Beta-phosphoglucomutase, here from Bacillales, is an enzyme that interconverts beta-glucose 1-phosphate and glucose 6-phosphate. The site is a surface of helices and loops, where aromatic and aliphatic side chains lie among acidic ones.

Target sequence: MKKHHIDAVVFDLDGVITDTAHYHFLAWKQLAEELGITIDEVFNERLKGVSRMDSLELILQFGNRQNDFTLAEKEKMAEKKNLHYCEFLKELTPSDVLPGILVLIKNIKAEGVPIALASVSKNASAVLKALQLEGTFDSIVDAAKVKKSKPDPEIFLTACSQLGADPKQSIGIEDAAAGIDSIKASEMFAVGVGNALHKADYQVAATDLLQWDMIKDRYKKWIEG

The binder is a nanobody, numbered sequentially along its chain rather than by an antibody scheme.

Starting sequence: QVQLQESGGGLVQPGGSLRLSCAASGFTDDIITESWVRQAPGEGREWVSRIRSFRNRIYYADSVKGRFTIARDNVKNTLYLLMDSLKSDDTAVYYCARKAYLPSSGKIRTYWGQGTQVTVSS

Predicted starting complex, target first:
């Protein structure tokens, strides 16, 4: 008989625990405007799950300014964006935890299943503090040990490794296509939050539809087949 | 200057319906969230329903799901809460709230309306 044990649940931060993706967009938009470059939400979809420096390069390429700056100048721009983003984080409160997430976490932990946060943001701990979720996750991915951006599986594999969990018996939860690809490349069960995440093994429209019993039932089918 | 004004509260019998309105003026282009929050006497504030402008995601608290509907009329700059099948424990002051990015200051601010009283009593 197959054992239907779940070794871990790994959460993405943005769009799953809370929605800071909009704050990232506003910070990039303001930096871009200072450079004479107009970006919108459509363009911003290309930046999801992308590192800070790679995001800056995409913005500069979009504005045909990729050759206007030295590496040192680009690093200062990225830091300026990050400092502005950090100011936005001061406006986070516990009410900014996305609906259904606290109940989901409670139910997972009640069954002794460890949870990790898969975020390469150097601000992840500050976000968790603002949300009053310090100590909630058994592990937070060490951003210094992750070198490749989503869709590479590295971040989810690292999360599982830090928990001593087998990825093939673990669940990843994401709201972005690149993140779903990362989970799938890790050979984990992929739960998607959003309507256009067709590669996910299980998809719900919003976080308040994440029900642990439903996730477990779909995981059971996935591991059996 | 962003200003939020609620209306549509009142006294209603259990099982009844009300529609709350939140008229907004002085909008910034970068609205982050629009919410209904309620506060019963002697209680803390309870989130009821929210629209996140980024990807237009709509959320409801479990206590109101299936009974309340949030909607936005962009022409009138008005947020609505349609409340059906009202229960006595829905009695509260209902506030609308808006989190917005202010380009002039580079900051995010939360704006609150004055509140409107909803009383469900037989």
């Amino acid at each position: 008989m197959k054992k239907h044990h779940i070794d871990a649940v790994v959460f993405d931060l943005d769009g799953v625990i809370t929605d800071t993706a909009h704050y990232h967009f506003l910070a990039w938009k303001q930096l871009a405007e200072e450079l004479g470059i107009t970006i919108d939400e459509v363009f911003n979809e290309r930046l999801k799950g992308v590192s800070r420096m790679d995001s800056l390069e995409l913005i500069l390429q979009f504005g045909n300014r990729q050759n206007d700056f030295t590496l040192a100048e680009k690093e200062k721009m990225a830091e300026k964006k990050n400092l502005h983003y950090c100011e936005f984080l001061k406006e986070l409160t516990p009410s900014d935890v996305l609906p259904g997430i606290l109940v989901l976490i409670k139910n997972i932990k009640a069954e002794g299943v460890p949870i990790a946060l898969a975020s390469v943001s150097k601000n992840a701990s500050a976000v968790l503090k603002a949300l009053q979720l310090e100590g909630t996750f058994d592990s937070i991915v060490d951003a210094a040990k992750v070198k490749k951006s989503k869709p590479d599986p590295e971040i989810f594999l690292t999360a599982c490794s830090q928990l001593g969990a087998d990825p093939k018996q673990s669940i990843g939860i994401e709201d972005a296509a690149a993140g779903i690809d990362s989970i799938k490349a890790s050979e984990m069960f992929a739960v998607g939050v959003g309507n256009a995440l067709h590669k996910a093994d299980y998809q719900v429209a919003a976080t308040d539809l994440l029900q642990w019993d439903m996730i477990k039932d779909r995981y059971k089918k996935w591991i059996e087949g | 200057q962003v200003q939020l004004q609620e209306s549509g509260g009142g006294l209603v019998q259990p099982g009844g319906s009300l529609r709350l309105s939140c008229a907004a003026s002085g909008f910034t282009d970068d609205i982050i969230t629009e919410s209904w929050v309620r506060q019963a006497p002697g209680e803390g504030r309870e989130w009821v329903s929210r629209i996140r402008s980024f990807r237009n995601r709509i959320y409801y608290a479990d206590s109101v799901k299936g009974r309340f509907t949030i909607a936005r009329d962009n022409v009138k700059n008005t947020l609505y809460l349609l409340m059906d099948s009202l229960k006595s424990d829905d009695t509260a002051v209902y506030y609308c709230a808006r989190k917005a990015y202010l380009p002039s200051s580079g900051k995010i601010r939360t704006y609150w309306g004055q509140g409107t009283q909803v009383t469900v009593s037989s």

None of these nanobodies has been made or assayed, so all structures and outcomes are predictions.

## Round 1: Both CDR2 and CDR3

What do R52K and Y59M in CDR2 do alongside G106A in CDR3? Predicted binding is weaker than for the starting design. Originally, binder Arg52 rests against target Asp19 and Leu98, binder Tyr59 meets target Pro99 and Ala206, and the backbone of binder Gly106 hydrogen-bonds to target His84. The variant has no reliable placement, so the cause is unclear.

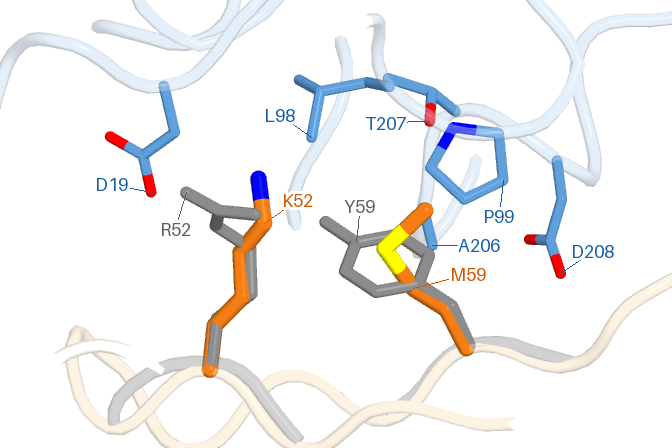
Y59M and R52K overlaid on the earlier pose, with old side chains gray, new ones orange and target residues, including Asp19, Leu98 and Pro99, blue. Here and below, any dashes link polar atoms that lie close in one sampled model; some don't hold up in repeat predictions, and the text doesn't count them.

## Round 2: Tryptophan at 108

How does I108W in CDR3 fare? It underperforms in silico. Binder Ile108 nestles against target Tyr23, Phe88 and Glu91. The indole ring may be too bulky for that space, although the variant's pose is too uncertain to show this.

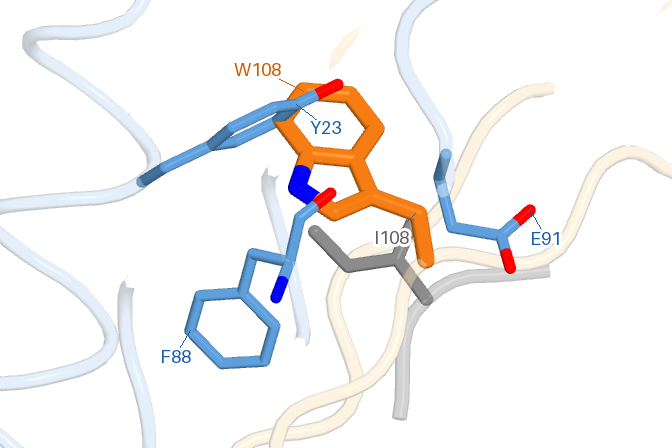
I108W overlaid on the earlier pose, beside target Tyr23, Phe88 and Glu91.

## Round 3: Leucine at 108

What about I108L? Predicted binding is essentially unchanged, and isoleucine stays. Leucine reaches the same target residues, Tyr23, Phe88 and Glu91, though binder Ile32 loses touch with target Leu26. The position appears to tolerate different branching in an aliphatic side chain of the same size.

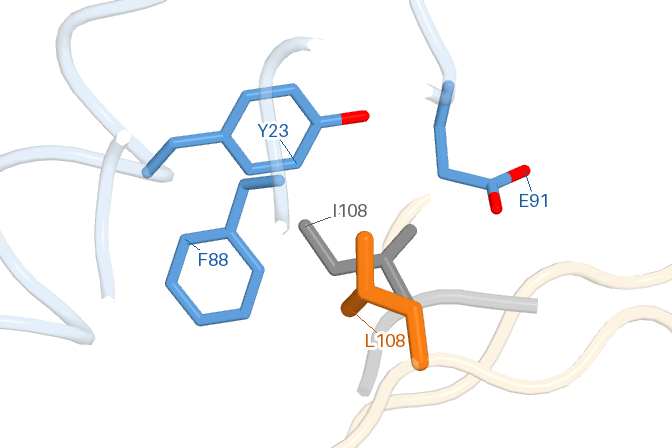
I108L with target Tyr23, Phe88 and Glu91.

## Round 4: A charge reversal

What happens with R55E in CDR2, plus G106S and I108L? The predicted effect is negative, and no dependable pose emerges. Binder Arg55 forms a salt bridge with target Glu45, which a glutamate could repel instead. Since I108L alone is neutral, suspicion falls on the other mutations or on the combination.

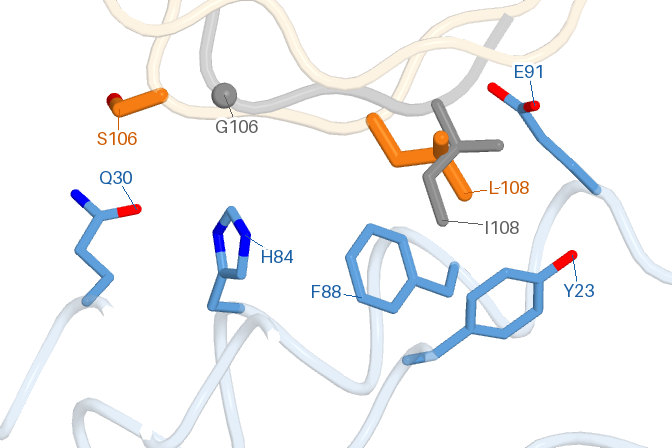
I108L and G106S with target Tyr23, Gln30, His84 and Phe88.

## Round 5: Redistributing aromatic rings

How do F54S and R57W in CDR2 perform with I108Y? This variant is predicted to bind worse. Serine removes the ring that binder Phe54 lays against target Ala21, His22, Phe25 and Glu41, whereas binder Arg57 only grazes the target. Tyrosine at 108 may crowd its site, as suspected for tryptophan, but the new contacts cannot be established.

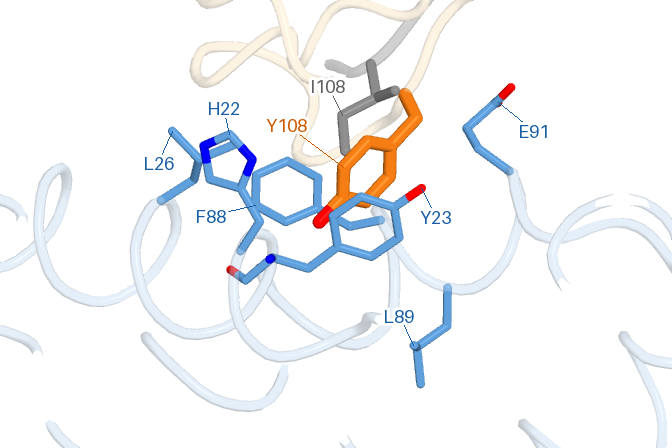
I108Y overlaid on the earlier pose, near target Tyr23, Leu26, Phe88 and Glu91.

## Round 6: Both CDR1 and CDR2

What follows from I31P in CDR1 together with R52K and F54Y? Predicted binding is weaker. Binder Ile31 only brushes target His22, but proline could distort its loop, and lysine at 52 could fit less well against target Asp19 and Leu98. Without a trustworthy pose, both ideas remain guesses.

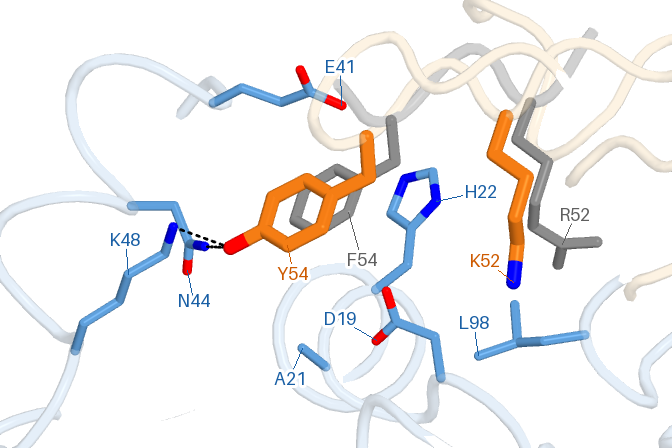
F54Y and R52K with target Asp19, His22, Glu41, Asn44 and Leu98.

## Round 7: A hydroxyl at 54

What does F54Y do alone? The modelled interface improves, making this the best design so far. The ring still lies against target Ala21, His22 and Glu41, though no longer Phe25, and the tyrosine adds hydrogen bonds to target Asn44 and Glu45. Its hydroxyl seems to suit the polar rim of this patch. The loss in round 6 therefore probably involves the accompanying mutations.

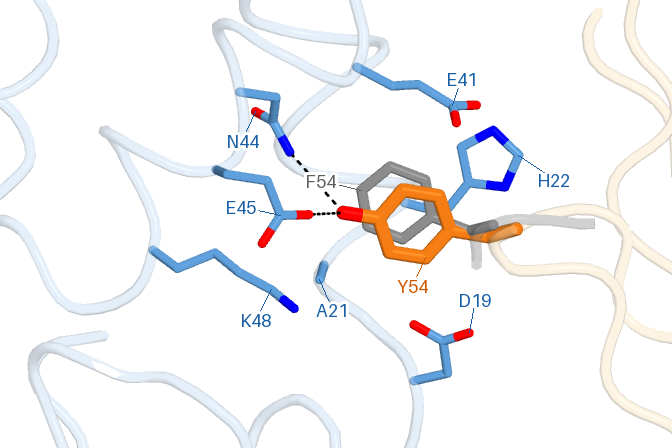
F54Y with target Ala21, His22, Glu41, Asn44 and Glu45.

## Round 8: Exchanging basic residues

With Tyr54 carried forward, what comes of R50Y, R52K and K107W? The combination underperforms in silico and cannot be placed with confidence. In the best design so far, binder Arg50 in CDR2 hydrogen-bonds to target Ser95, and both it and binder Arg52 pair with target Asp96. Binder Lys107 in CDR3 has no lasting partner. Disturbing the arginine contacts is a plausible cause, though no mutation is isolated.

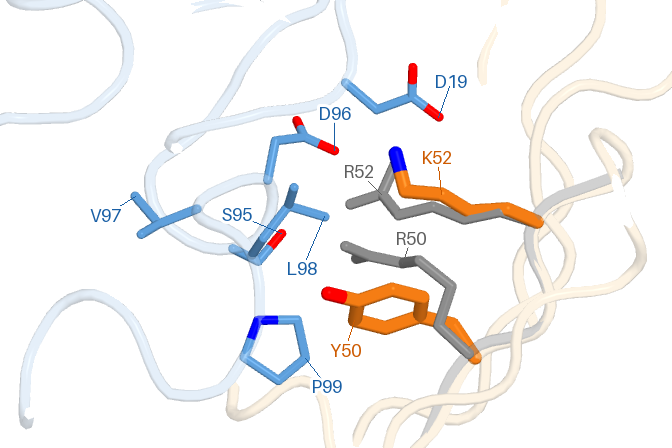
R52K and R50Y overlaid on the earlier pose, near target Asp19, Ser95, Asp96 and Leu98.

## Round 9: The arginines of CDR2

How does the design respond to R50K, R55G and R57Q? It is predicted to bind worse, with an unresolved pose. Glycine cannot make the salt bridges that binder Arg55 now forms with target Glu45 and Asp175, and it may loosen the loop. Lysine at 50 keeps the charge but may miss the hydrogen bonds to target Ser95. Binder Arg57 has no persistent contact to lose at this stage.

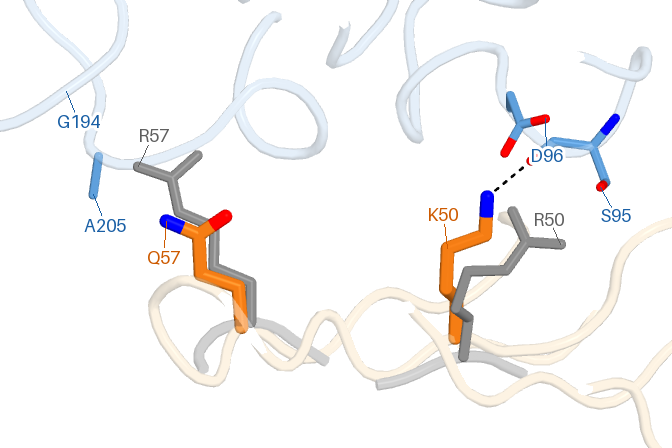
R50K and R57Q with target Ser95, Asp96, Gly194 and Ala205.

## Round 10: Tyrosines and a leucine

What is the effect of R52Y, R55Y and G106L? Predicted binding is far stronger, and all three join Tyr54 in the best design so far.

Binder Tyr52 keeps the packing against target Asp19 and Leu98 but gives up the salt bridge to Asp96. Binder Tyr55 settles against target Asp19, shedding both arginine's salt bridges and its like-charge encounter with target Lys48. Binder Leu106 retains the backbone hydrogen bond to target His84 and adds packing against His84 and Gln30. Elsewhere, binder Tyr54 reaches target Lys48, while binder Arg57 bonds to the backbone of target Ala205 and leans on Ala206.

Broader packing and less repulsion may outweigh the lost ion pairs, but the credit belongs to the set.

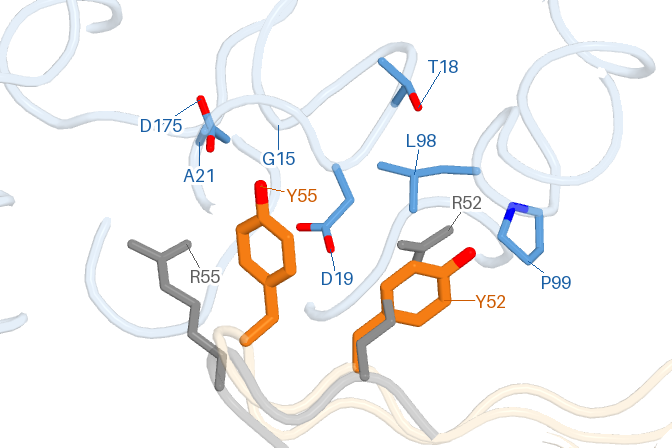
R55Y and R52Y with target Asp19, Ala21, Leu98 and Asp175.

## Round 11: Removing hydroxyls

Where do S53D in CDR2 and Y101F and T110I in CDR3 lead? The modelled interface deteriorates sharply. Binder Phe101 still touches target Leu26 and Phe88, but lacks tyrosine's hydrogen bond to Gln30 and its contact with His84. Binder Leu106 also loses its backbone bond to target His84. Positions 53 and 110 make little or no contact before or after, which points toward the hydroxyl at 101, although a new negative charge near an acidic site could contribute.

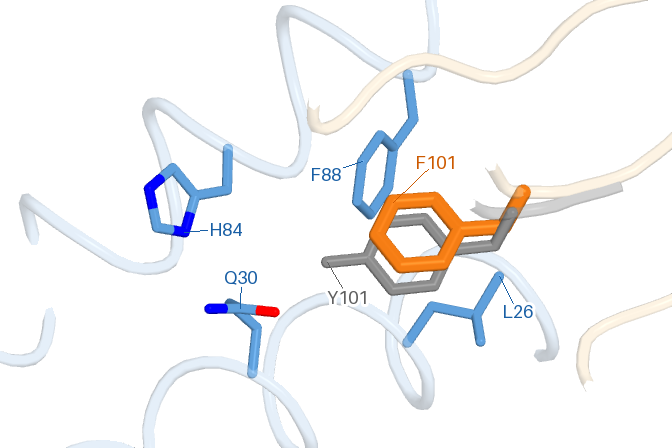
Y101F with target Leu26, Gln30, His84 and Phe88.

## Round 12: A mutation in each CDR

How do I32E, R57H and K99R fare together? The predicted effect is strongly negative, leaving no credible pose. Glutamate puts a charge where binder Ile32 fits against target His22, Tyr23 and Leu26, which is probably costly. Histidine may not reach target Ala205 as binder Arg57 does, and arginine could upset the bonds from binder Lys99 to target Tyr23 and Asp96.

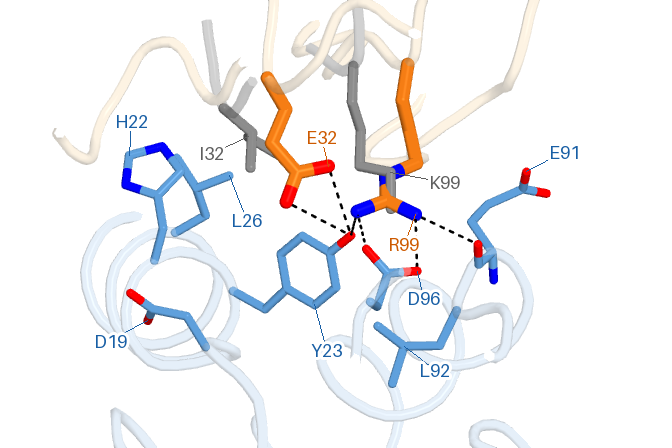
K99R and I32E with target His22, Tyr23, Leu26 and Asp96.

## Round 13: Aromatic to aliphatic

What happens when T33G in CDR1 accompanies Y59I and Y101L? Predicted binding is much weaker. Binder Thr33 makes no stable contact, but binder Tyr59 lies across target Pro99, Ala206 and Asp208 and hydrogen-bonds to Thr207. Aliphatic side chains can replace neither that bonding nor the link from binder Tyr101 to target Gln30. This may explain the result, though the variant's placement is uncertain.

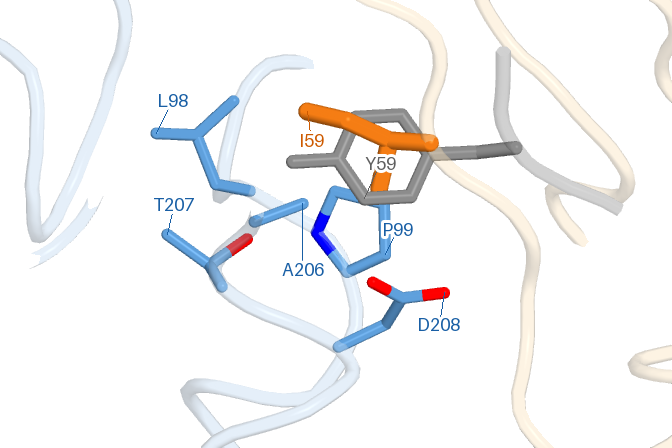
Y59I with target Pro99, Ala206, Thr207 and Asp208.

## Round 14: Lysine at 108

What does I108K do by itself? It underperforms in silico by a wide margin. Lysine stays against target Tyr23 and Glu91 and gains a salt bridge to Asp96, but loses Phe88. Binder Ile32, Trp47 and Arg50 also lose their respective contacts with target Leu26, Pro99 and Ser95. Neither the ion pair nor new bonds from binder Tyr55 to the target backbone at Asp19 and Ala21 compensate, suggesting that nonpolar fit matters more here.

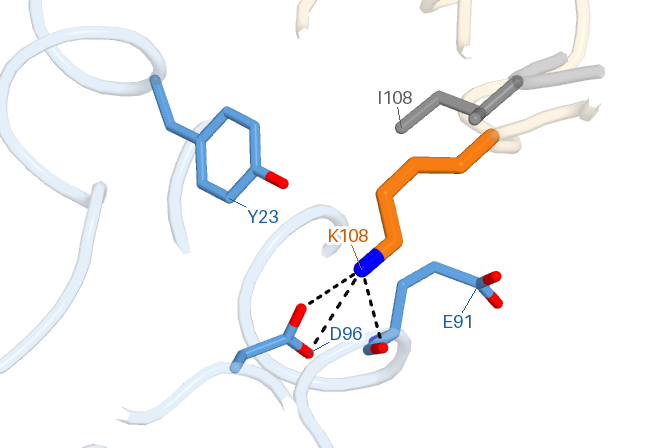
I108K with target Tyr23, Glu91 and Asp96, the old binder overlaid on the new pose.

## Round 15: Rearranging CDR2

What results from R50Y, Y54L and Y59N? The variant is predicted to bind far worse. Binder Leu54 holds none of tyrosine's contacts, and binder Asn59 keeps only target Pro99. Binder Tyr50 rests on target Ser95 and bonds to the backbone of Val97 instead of Ser95. The nanobody shifts, with its framework Trp47 moving from target Pro99 to Thr93 and Pro94, and its Asp30 parting from target Lys29. The two replaced tyrosines probably help to hold the orientation.

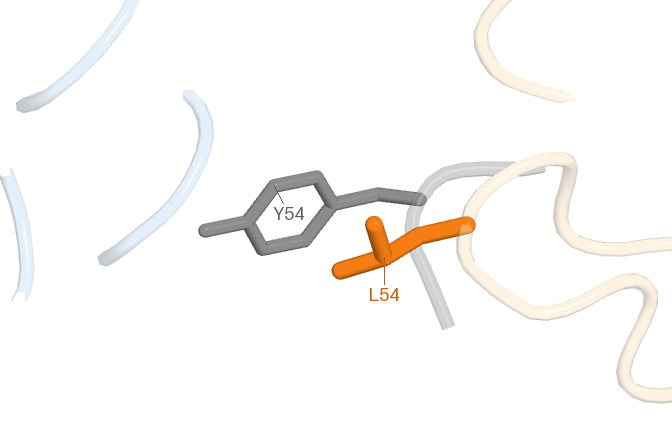
Y54L, the old binder overlaid on the new pose, with no target residue near enough to draw.

## What this target wants

The best design overall comes from round 10. It carries R52Y, F54Y, R55Y and G106L, and is predicted to bind far better than the start.

Final sequence: QVQLQESGGGLVQPGGSLRLSCAASGFTDDIITESWVRQAPGEGREWVSRIYSYYNRIYYADSVKGRFTIARDNVKNTLYLLMDSLKSDDTAVYYCARKAYLPSSLKIRTYWGQGTQVTVSS

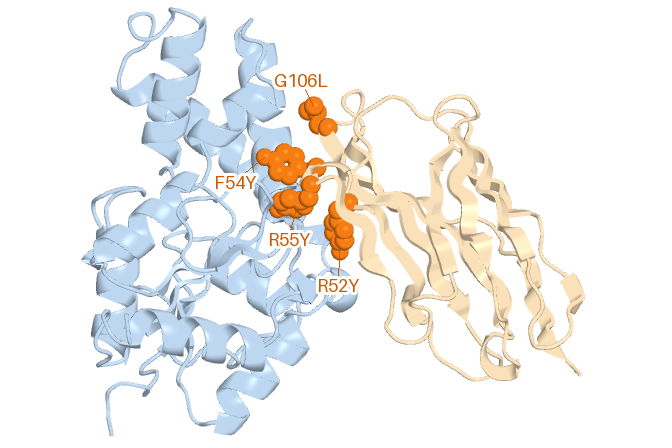
The final complex, with the target pale blue, the binder pale orange and side chains that differ from the start as orange spheres.

The predictions favor tyrosines that both pack and hydrogen-bond: binder Tyr54 by target Asn44, Tyr59 by target Thr207, and Tyr101 by target Gln30. Only the preference at 54 is shown in isolation. As a group, tyrosines at 52 and 55 against target Asp19 and leucine at 106 against target His84 are also favored.

Around target Tyr23, Leu26 and Phe88, the models favor medium-sized aliphatic side chains: isoleucine or leucine at binder position 108 and, less certainly, isoleucine at 32. Binder Trp47 covers target Pro99, binder Arg50 and Arg57 bond to the target backbone, and binder Asp30, Lys65 and Lys99 pair with target Lys29, Asp208 and Asp96, respectively.

The predictions argue against tryptophan or lysine at 108. On the weaker evidence of combined mutations, they also discourage a charge at 32, lysine at 52, and removing the rings at 54, 59 or 101. On this surface, an extra salt bridge is not expected to make up for lost packing.